Q: The binder is a nanobody, and the target is an HMA domain-containing protein from Microbacterium.

Target sequence: MGARGAVGTRTRRIMTQDLADIQLLRIDGMTCSHCEHSVTEALVALPEIAAVTADAAAGTARIEAVGALDLDRIDAAVTEAGYRLVR

Starting nanobody: DVQLQESGGGSVQAGGSLTLSCTASGLSSKNINTGWYRQAPGKERELIATIKRDGRTVYKDSVQGRFIITRDNTGDNTKSTVTLQMNRLKPEDTAVYYCNTFDIIRIKSTWGQGTRVTVSS

Backbone model:
């Protein structure tokens, strides 16, 4: 939820969270919070990615980036970290 | 807990300049990416500039060359002030601007309250 930054925002409508600069990735192989940190570090190292929220229970990572994502670079980063991007 | 204080903003004529500031405390500033987002009325929020923990900066094409993001951290790395210098402002830059800090180690974002910028023709 990126809209929480406004003072006093309660962010009551999650259905409006599909913003152009936020992408949801599906990642296999995350089983714990250590995995979440590993995926986060791998993805956030990419220049255009400002923030990553990995959720091992859901098998997802939400990313916030400047501009379009390069899925090949993301795939490589996830693979090098020991996980699998579901494409 | 991270505390953010934003300042700057206001109204300016097209072609003018404004500076936004975001001071974050309660964090380890060497582990933080900071981003400026904006949301115009009726539009989706967009990330327009980020300064990474290593100092690299990335800009959305619409602001590249006009906006400059810089960061000054305290020597003990407990506070970070990030500045967005906005030059050659256009009416389409009118929006509420939000500062976001992302702590890479804690995997946690903190948002500022939002600062209104209005650019008149």
């Amino acid at each position: 939820m990126g809209a929480r930054g406004a003072v006093g925002t309660r962010t009551r409508r999650i259905m409006t969270q599909d913003l152009a600069d936020i992408q949801l990735l599906r990642i296999d192989g995350m089983t714990c919070s250590h995995c979440e940190h590993s995926v986060t570090e791998a993805l956030v190292a990419l220049p255009e990615i400002a923030a990553v929220t990995a959720d091992a229970a859901a098998g997802t990572a939400r990313i916030e980036a400047v501009g379009a994502l390069d899925l090949d670079r993301i795939d490589a980063a996830v693979t090098e970290a020991g996980y699998r991007l579901v494409r | 807990d991270v505390q953010l204080q934003e300042s700057g903003g206001g109204s300016v004529q097209a072609g003018g300049s404004l500076t936004l500031s975001c001071t974050a405390s309660g964090l380890s500033s060497k582990n933080i990416n900071t981003g400026w987002y904006r949301q115009a009325p009726g539009k989706e929020r967009e990330l327009i500039a980020t300064i990474k923990r290593d100092g690299r900066t990335v800009y959305k094409d619409s602001v590249q060359g006009r906006f400059i993001i810089t960061r000054d951290n305290t020597g003990d790395n407990t506070k970070s002030t990030v500045t967005l210098q906005m030059n050659r402002l256009k009416p389409e830059d009118t929006a509420v601007y939000y500062c976001n800090t992302f702590d890479i180690i804690r995997i946690k974002s903190t948002w500022g309250q939002g600062t209104r910028v209005t650019v008149s023709s």

How does the starting design sit?

A: With each chain numbered sequentially, rather than by an antibody scheme, the nanobody's CDR3 lies along the target helix bearing H37, T40 and V44. CDR1 hydrogen-bonds to the backbone of target A50, and CDR2 meets the target's loops around P47 and V66. Framework residues Y37, L47 and K60 between them reach target D21, E64, A65 and V66. These structures and all the binding outcomes are computed, not measured.

Q: The first step makes the nanobody changes N33S and Y59R. N33 hydrogen-bonds to the backbone of target A50, and Y59 grazes target V66. If built, would this variant bind better than the start, our baseline?

A: Probably not; it is predicted to fall far short, and no reliable pose emerges. Serine may be too short to keep the backbone bond, though either change could be responsible.

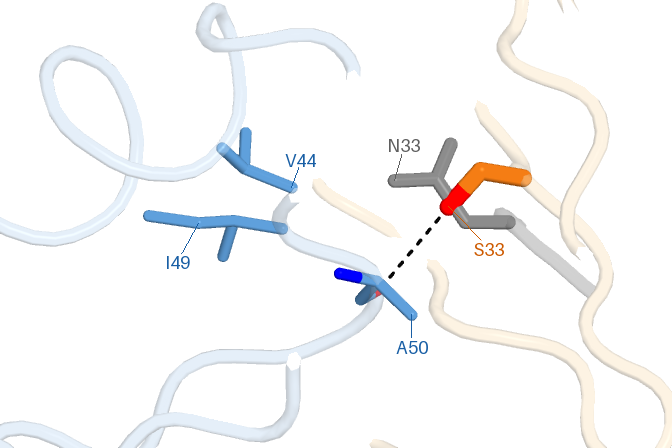
The N33S site near target V44, I49 and A50, with the old side chain gray, the new one orange and target residues blue. Only one of the repeated predictions is pictured each time, with dashes for its possible hydrogen bonds; the text goes by what most predictions agree on, which may be fewer bonds.

Q: Could N33M with K52M boost affinity? N33 bonds to target A50, and K52 hydrogen-bonds to the target backbone at V44, L46, P47 and I49.

A: No, the pair is predicted to reduce binding. The nanobody docks differently, with M33 against target L19, A20 and V66, and M52 against target A50 and V66. Methionine side chains cannot donate hydrogen bonds, which may explain the move.

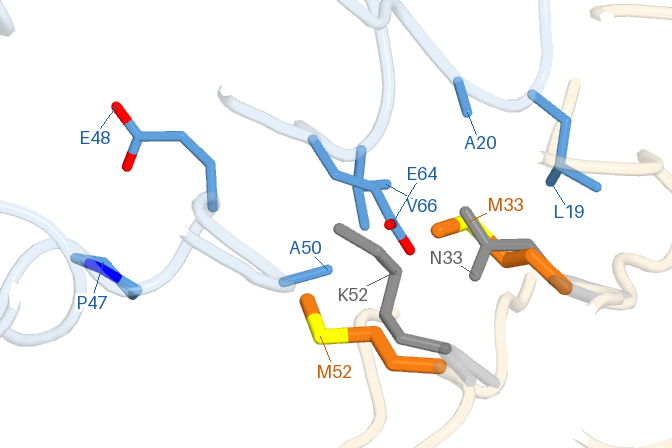
K52M and N33M near target L19, A20, A50 and V66, with the old binder overlaid on the new pose.

Q: In CDR3, I104 rests on target V44. Does I104W enhance binding?

A: No, predicted binding drops. Tryptophan keeps target V44 and reaches A45, but the pose shifts, suggesting that the large ring fits against this helix only at some cost.

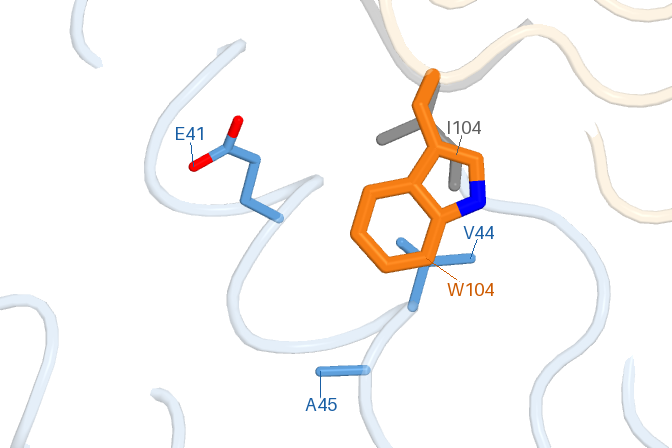
I104W beside target E41, V44 and A45.

Q: V58 in CDR2 leans on target V66, and I107 in CDR3 on target H37 and T40. Would a variant with V58A and I107M beat the baseline?

A: Probably not; it is expected to bind less well. M107 keeps the same partners, but A58 only brushes target P47 and V66. As the pose shifts, T50 leaves target A50 and K52 loses its bond to target P47. Looser CDR2 packing is a plausible cause, though the changes are not separated.

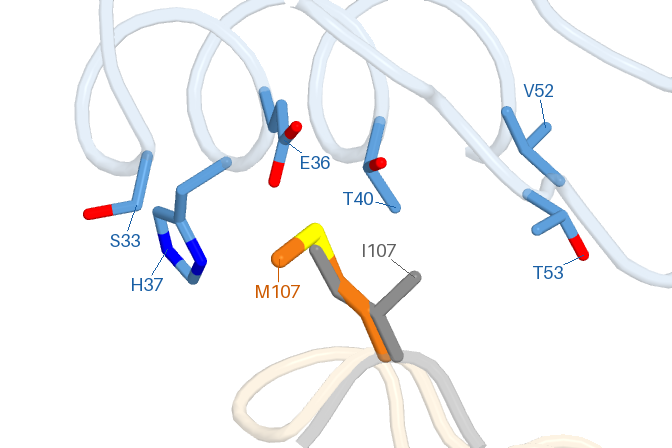
I107M beside target E36, H37, T40 and V52.

Q: In CDR2, T50 touches target A50 and V66, and V58 shares that valine. Could T50K with V58W strengthen binding?

A: No, they are expected to weaken it greatly, and no dependable pose is found. A long charged chain and a bulky ring together may overfill this largely nonpolar patch.

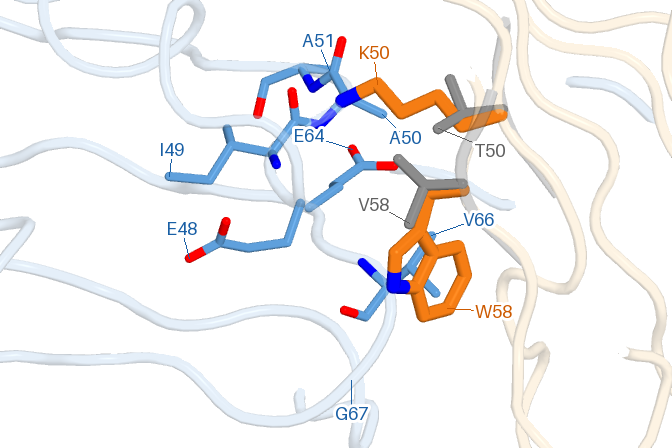
T50K and V58W overlaid on the earlier pose, near target E48, A50, E64 and V66.

Q: Does N33F alone enhance binding? It replaces the amide that bonds to the backbone of target A50.

A: No, predicted binding falls sharply, with no trustworthy placement of the nanobody. Phenylalanine cannot make that bond, and the site seems to need asparagine's reach and polarity.

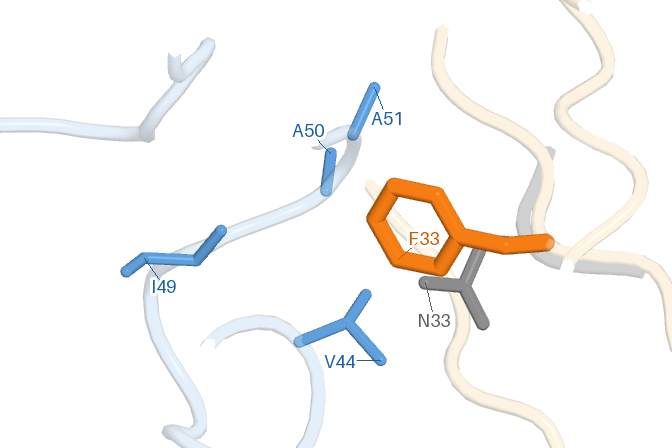
N33F overlaid on the earlier pose, near target V44, I49, A50 and A51.

Q: R56 in CDR2 bonds to the backbone of target A45 and lies against P47, while I107 covers target H37 and T40. Would R56L with I107L outdo the baseline?

A: Most likely, yes; it is predicted to bind better and becomes the baseline. L56 keeps target P47 without the hydrogen bond, L107 keeps target H37 and T40, and F102 slips off target V44 as the pose shifts. These contacts do not explain the gain, and neither change can be credited alone.

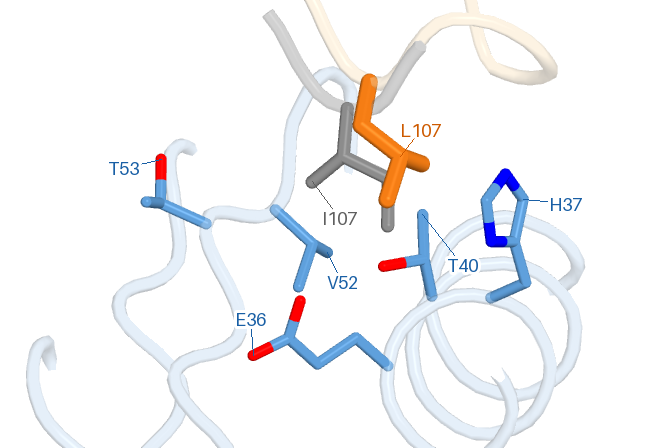
I107L beside target E36, H37, T40 and V52.

Q: Could K52S boost affinity? The lysine hydrogen-bonds to the backbone of target V44, L46, P47 and I49.

A: Yes, it is expected to boost binding, and it is carried forward. Serine has no lasting contact with the target, but the nanobody resettles. N33 adds a bond to the backbone of target I49, R53 forms a salt bridge with target E41, and V58 meets target E48, while T50 leaves target A50. Removing the long lysine may let its neighbors fit better.

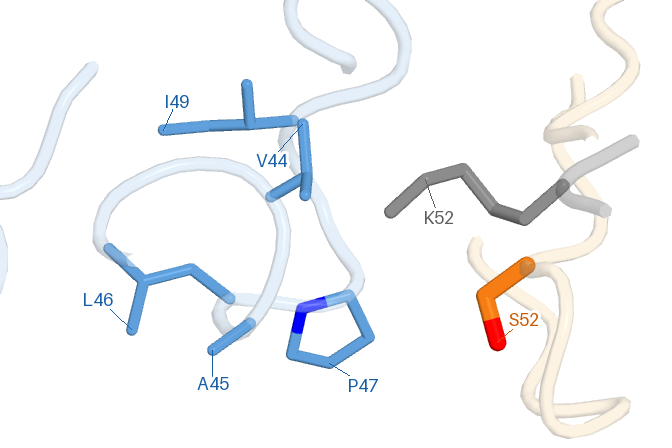
K52S beside target V44, L46, P47 and I49.

Q: In this baseline, F102 of CDR3 touches target V44 again, along with T40, A51 and V52. Does F102V improve binding?

A: No, it is predicted to bind far more weakly, and its pose is uncertain. The ring spans the target's helix and neighboring strand, a gap that valine is probably too small to fill.

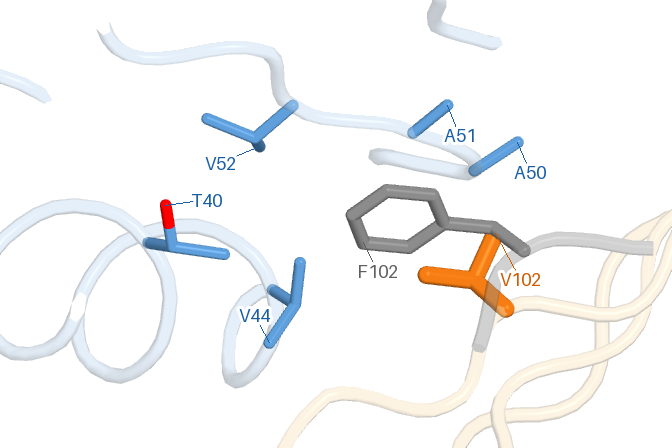
F102V among target T40, V44, A51 and V52.

Q: I104 contacts target V44 and bonds through its backbone to target H37. L107 lies on target E36, H37 and T40. Would I104V with L107Y beat the baseline?

A: Probably not; it is expected to fall short. Y107 keeps target H37 and T40 and hydrogen-bonds to E41, but V104 has no stable partner. The shifted pose loses both N33's bond to target I49 and R53's salt bridge, so the new bond may not repay what is lost.

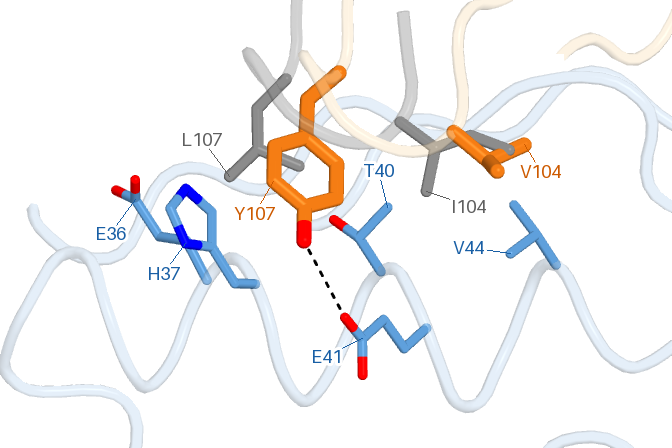
L107Y and I104V near target H37, T40, E41 and V44.

Q: V58 now nestles against target P47, E48 and V66. Could V58L tighten binding?

A: No, modelled binding loosens. Leucine retains only target E48. In the shifted pose, L47 gains target E64 and T50 trades target V66 for A50, but R53 loses its salt bridge and F102 leaves target T40. The longer side chain seems to push CDR2 out of position.

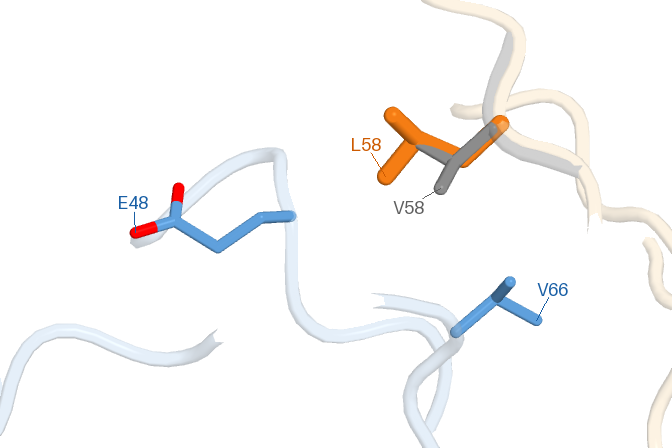
V58L near target E48 and V66, with the old binder overlaid on the new pose.

Q: Does V58D, at that same contact with target P47, E48 and V66, enhance binding?

A: No, predicted binding is much poorer, with no convincing pose. Aspartate would put a negative charge beside target E48 and against nonpolar side chains, probably a poor match for both.

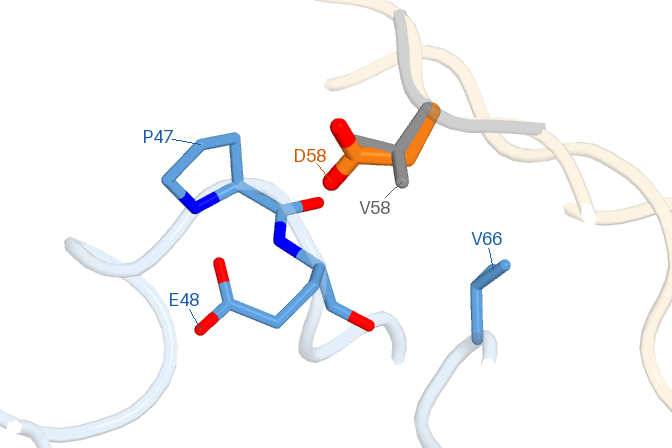
V58D overlaid on the earlier pose, near target P47, E48 and V66.

Q: L107 sits against target E36, H37 and T40. If L107F were built, would it surpass the baseline?

A: Probably not; it is predicted to trail by a wide margin. The ring keeps target H37 and T40, and T50 gains a bond to the backbone of target P47, but R53's salt bridge breaks. A rigid ring here may lever the nanobody into a less favorable position.

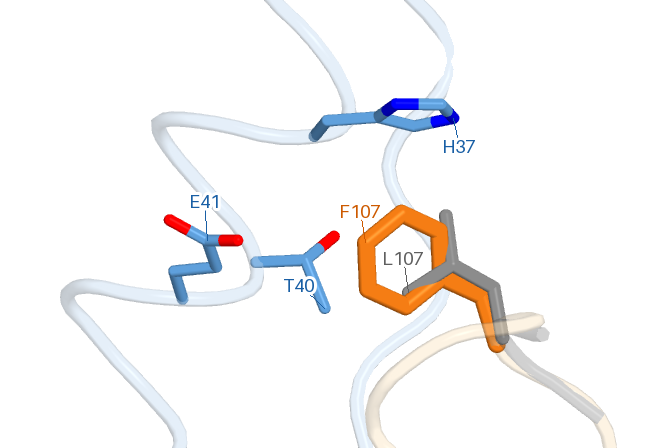
L107F near target H37, T40 and E41, with the old binder overlaid on the new pose.

Q: N33 bonds to the backbone of target I49 and A50, and L107 still touches target E36, H37 and T40. Could N33L with L107T raise affinity?

A: No, they are predicted to lower it greatly, leaving no reliable pose. Leucine is about asparagine's size but lacks its amide, which fits a need for hydrogen bonding at 33. Threonine's share is unknown.

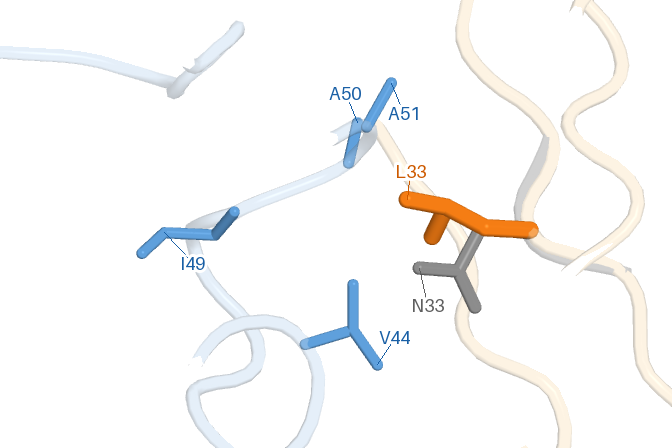
N33L overlaid on the earlier pose, near target V44, I49, A50 and A51.

Q: L107G removes the side chain that contacts target E36, H37 and T40. Does it enhance binding?

A: Yes, it is predicted to, and it joins the baseline. The pose shifts, and glycine only skims target V52. Leucine's packing appears dispensable; less bulk or a more flexible backbone may help CDR3 settle, though no new contact clearly accounts for the gain.

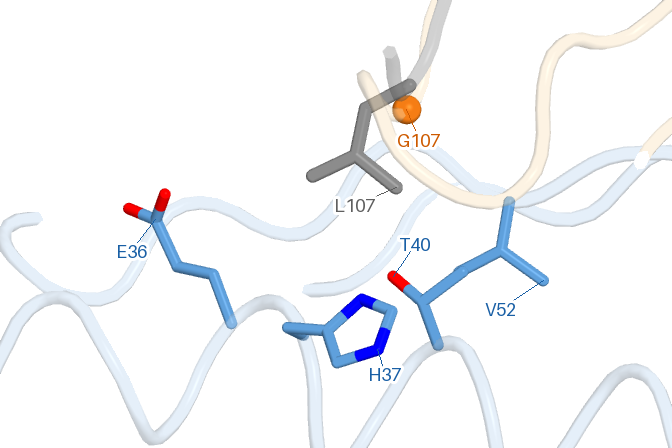
L107G near target E36, H37, T40 and V52.

Q: In CDR3, I105 now just grazes target H37, as G107 does target V52. Would I105P with G107A beat the baseline?

A: Probably not; predicted binding is about even, so the baseline stays. Both new residues keep those faint contacts, suggesting that this lightly engaged stretch tolerates compact replacements.

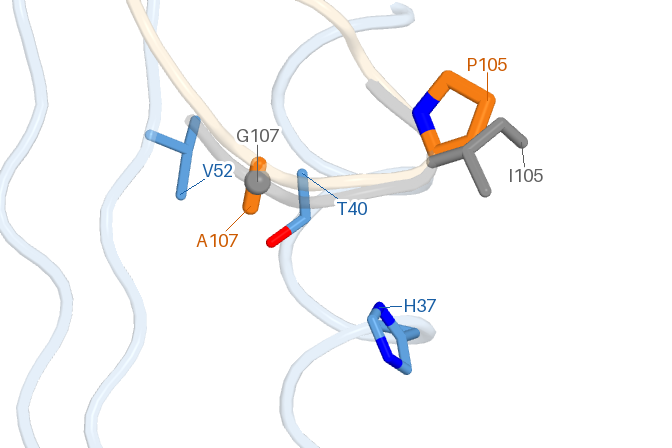
I105P and G107A near target H37, T40 and V52.

Q: L56 rests against target P47. Could L56D boost affinity?

A: No, binding is expected to stay level, and leucine is kept. Aspartate still meets target P47 despite a shift in pose. This position may be exposed enough to leave a charge in water.

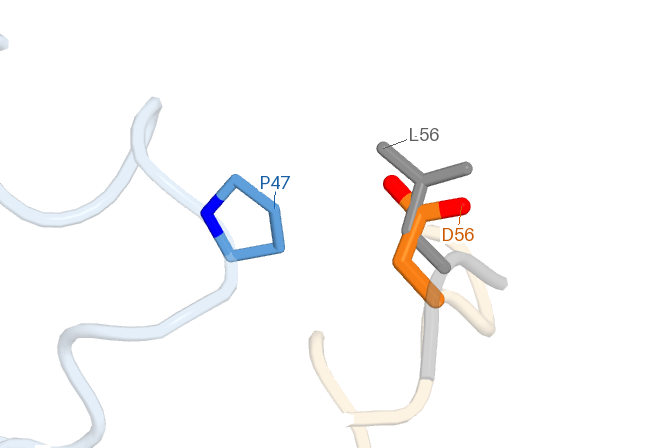
L56D beside target P47.

Q: I104 lies on target V44. Does I104E enhance binding?

A: No, predicted binding drops steeply. Glutamate still touches target V44 but sits near target E41, where like charges probably repel. The pose shifts, bringing R45 onto target L19 and giving T50 a bond to the backbone of target P47, while N33's bond to target A50 and R53's salt bridge disappear.

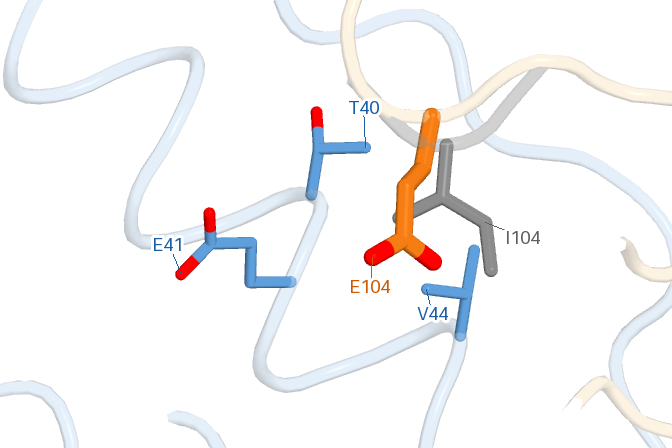
I104E near target T40, E41 and V44, with the old binder overlaid on the new pose.

Q: Which design comes out best across these steps?

A: The one carrying K52S, R56L and I107G. It is predicted to bind far better than the start, and its interface is modelled with confidence.

Final nanobody: DVQLQESGGGSVQAGGSLTLSCTASGLSSKNINTGWYRQAPGKERELIATISRDGLTVYKDSVQGRFIITRDNTGDNTKSTVTLQMNRLKPEDTAVYYCNTFDIIRGKSTWGQGTRVTVSS

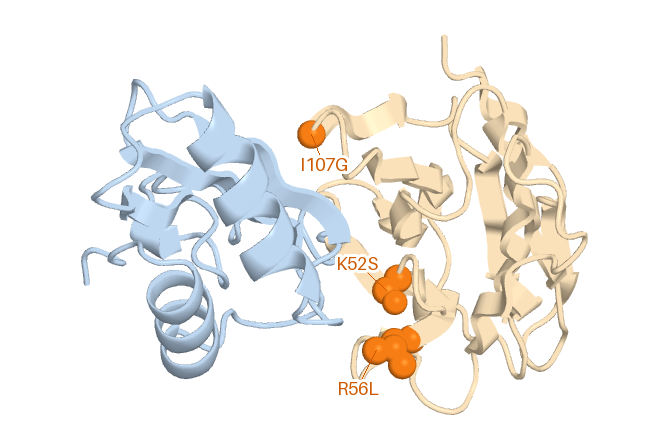
The whole final complex, with the target pale blue, the binder pale orange and side chains that differ from the start as orange spheres.

Q: What does this target want from a binder?

A: The predictions favor closely fitted nonpolar contacts supported by polar anchors. On the nanobody, that means an aromatic F102 between the target's helix and strand, I104 on target V44, and a compact V58 against target P47, E48 and V66. N33 supplies an amide for the backbone of target I49 and A50, and R53 a positive charge for target E41, a pairing lost in several poorer variants. Y37 bonds to target E64, while L47 and T50 cover target V66, though no step isolates their importance.

The predictions also favor small residues at nanobody positions 52 and 107, even at the cost of direct contacts, and accept either leucine or aspartate at 56. They argue against nonpolar replacements at 33, shrinking 102, aromatic rings at 104 or 107, extra bulk at 58, and negative charge at 58 or 104, close to the target's glutamates.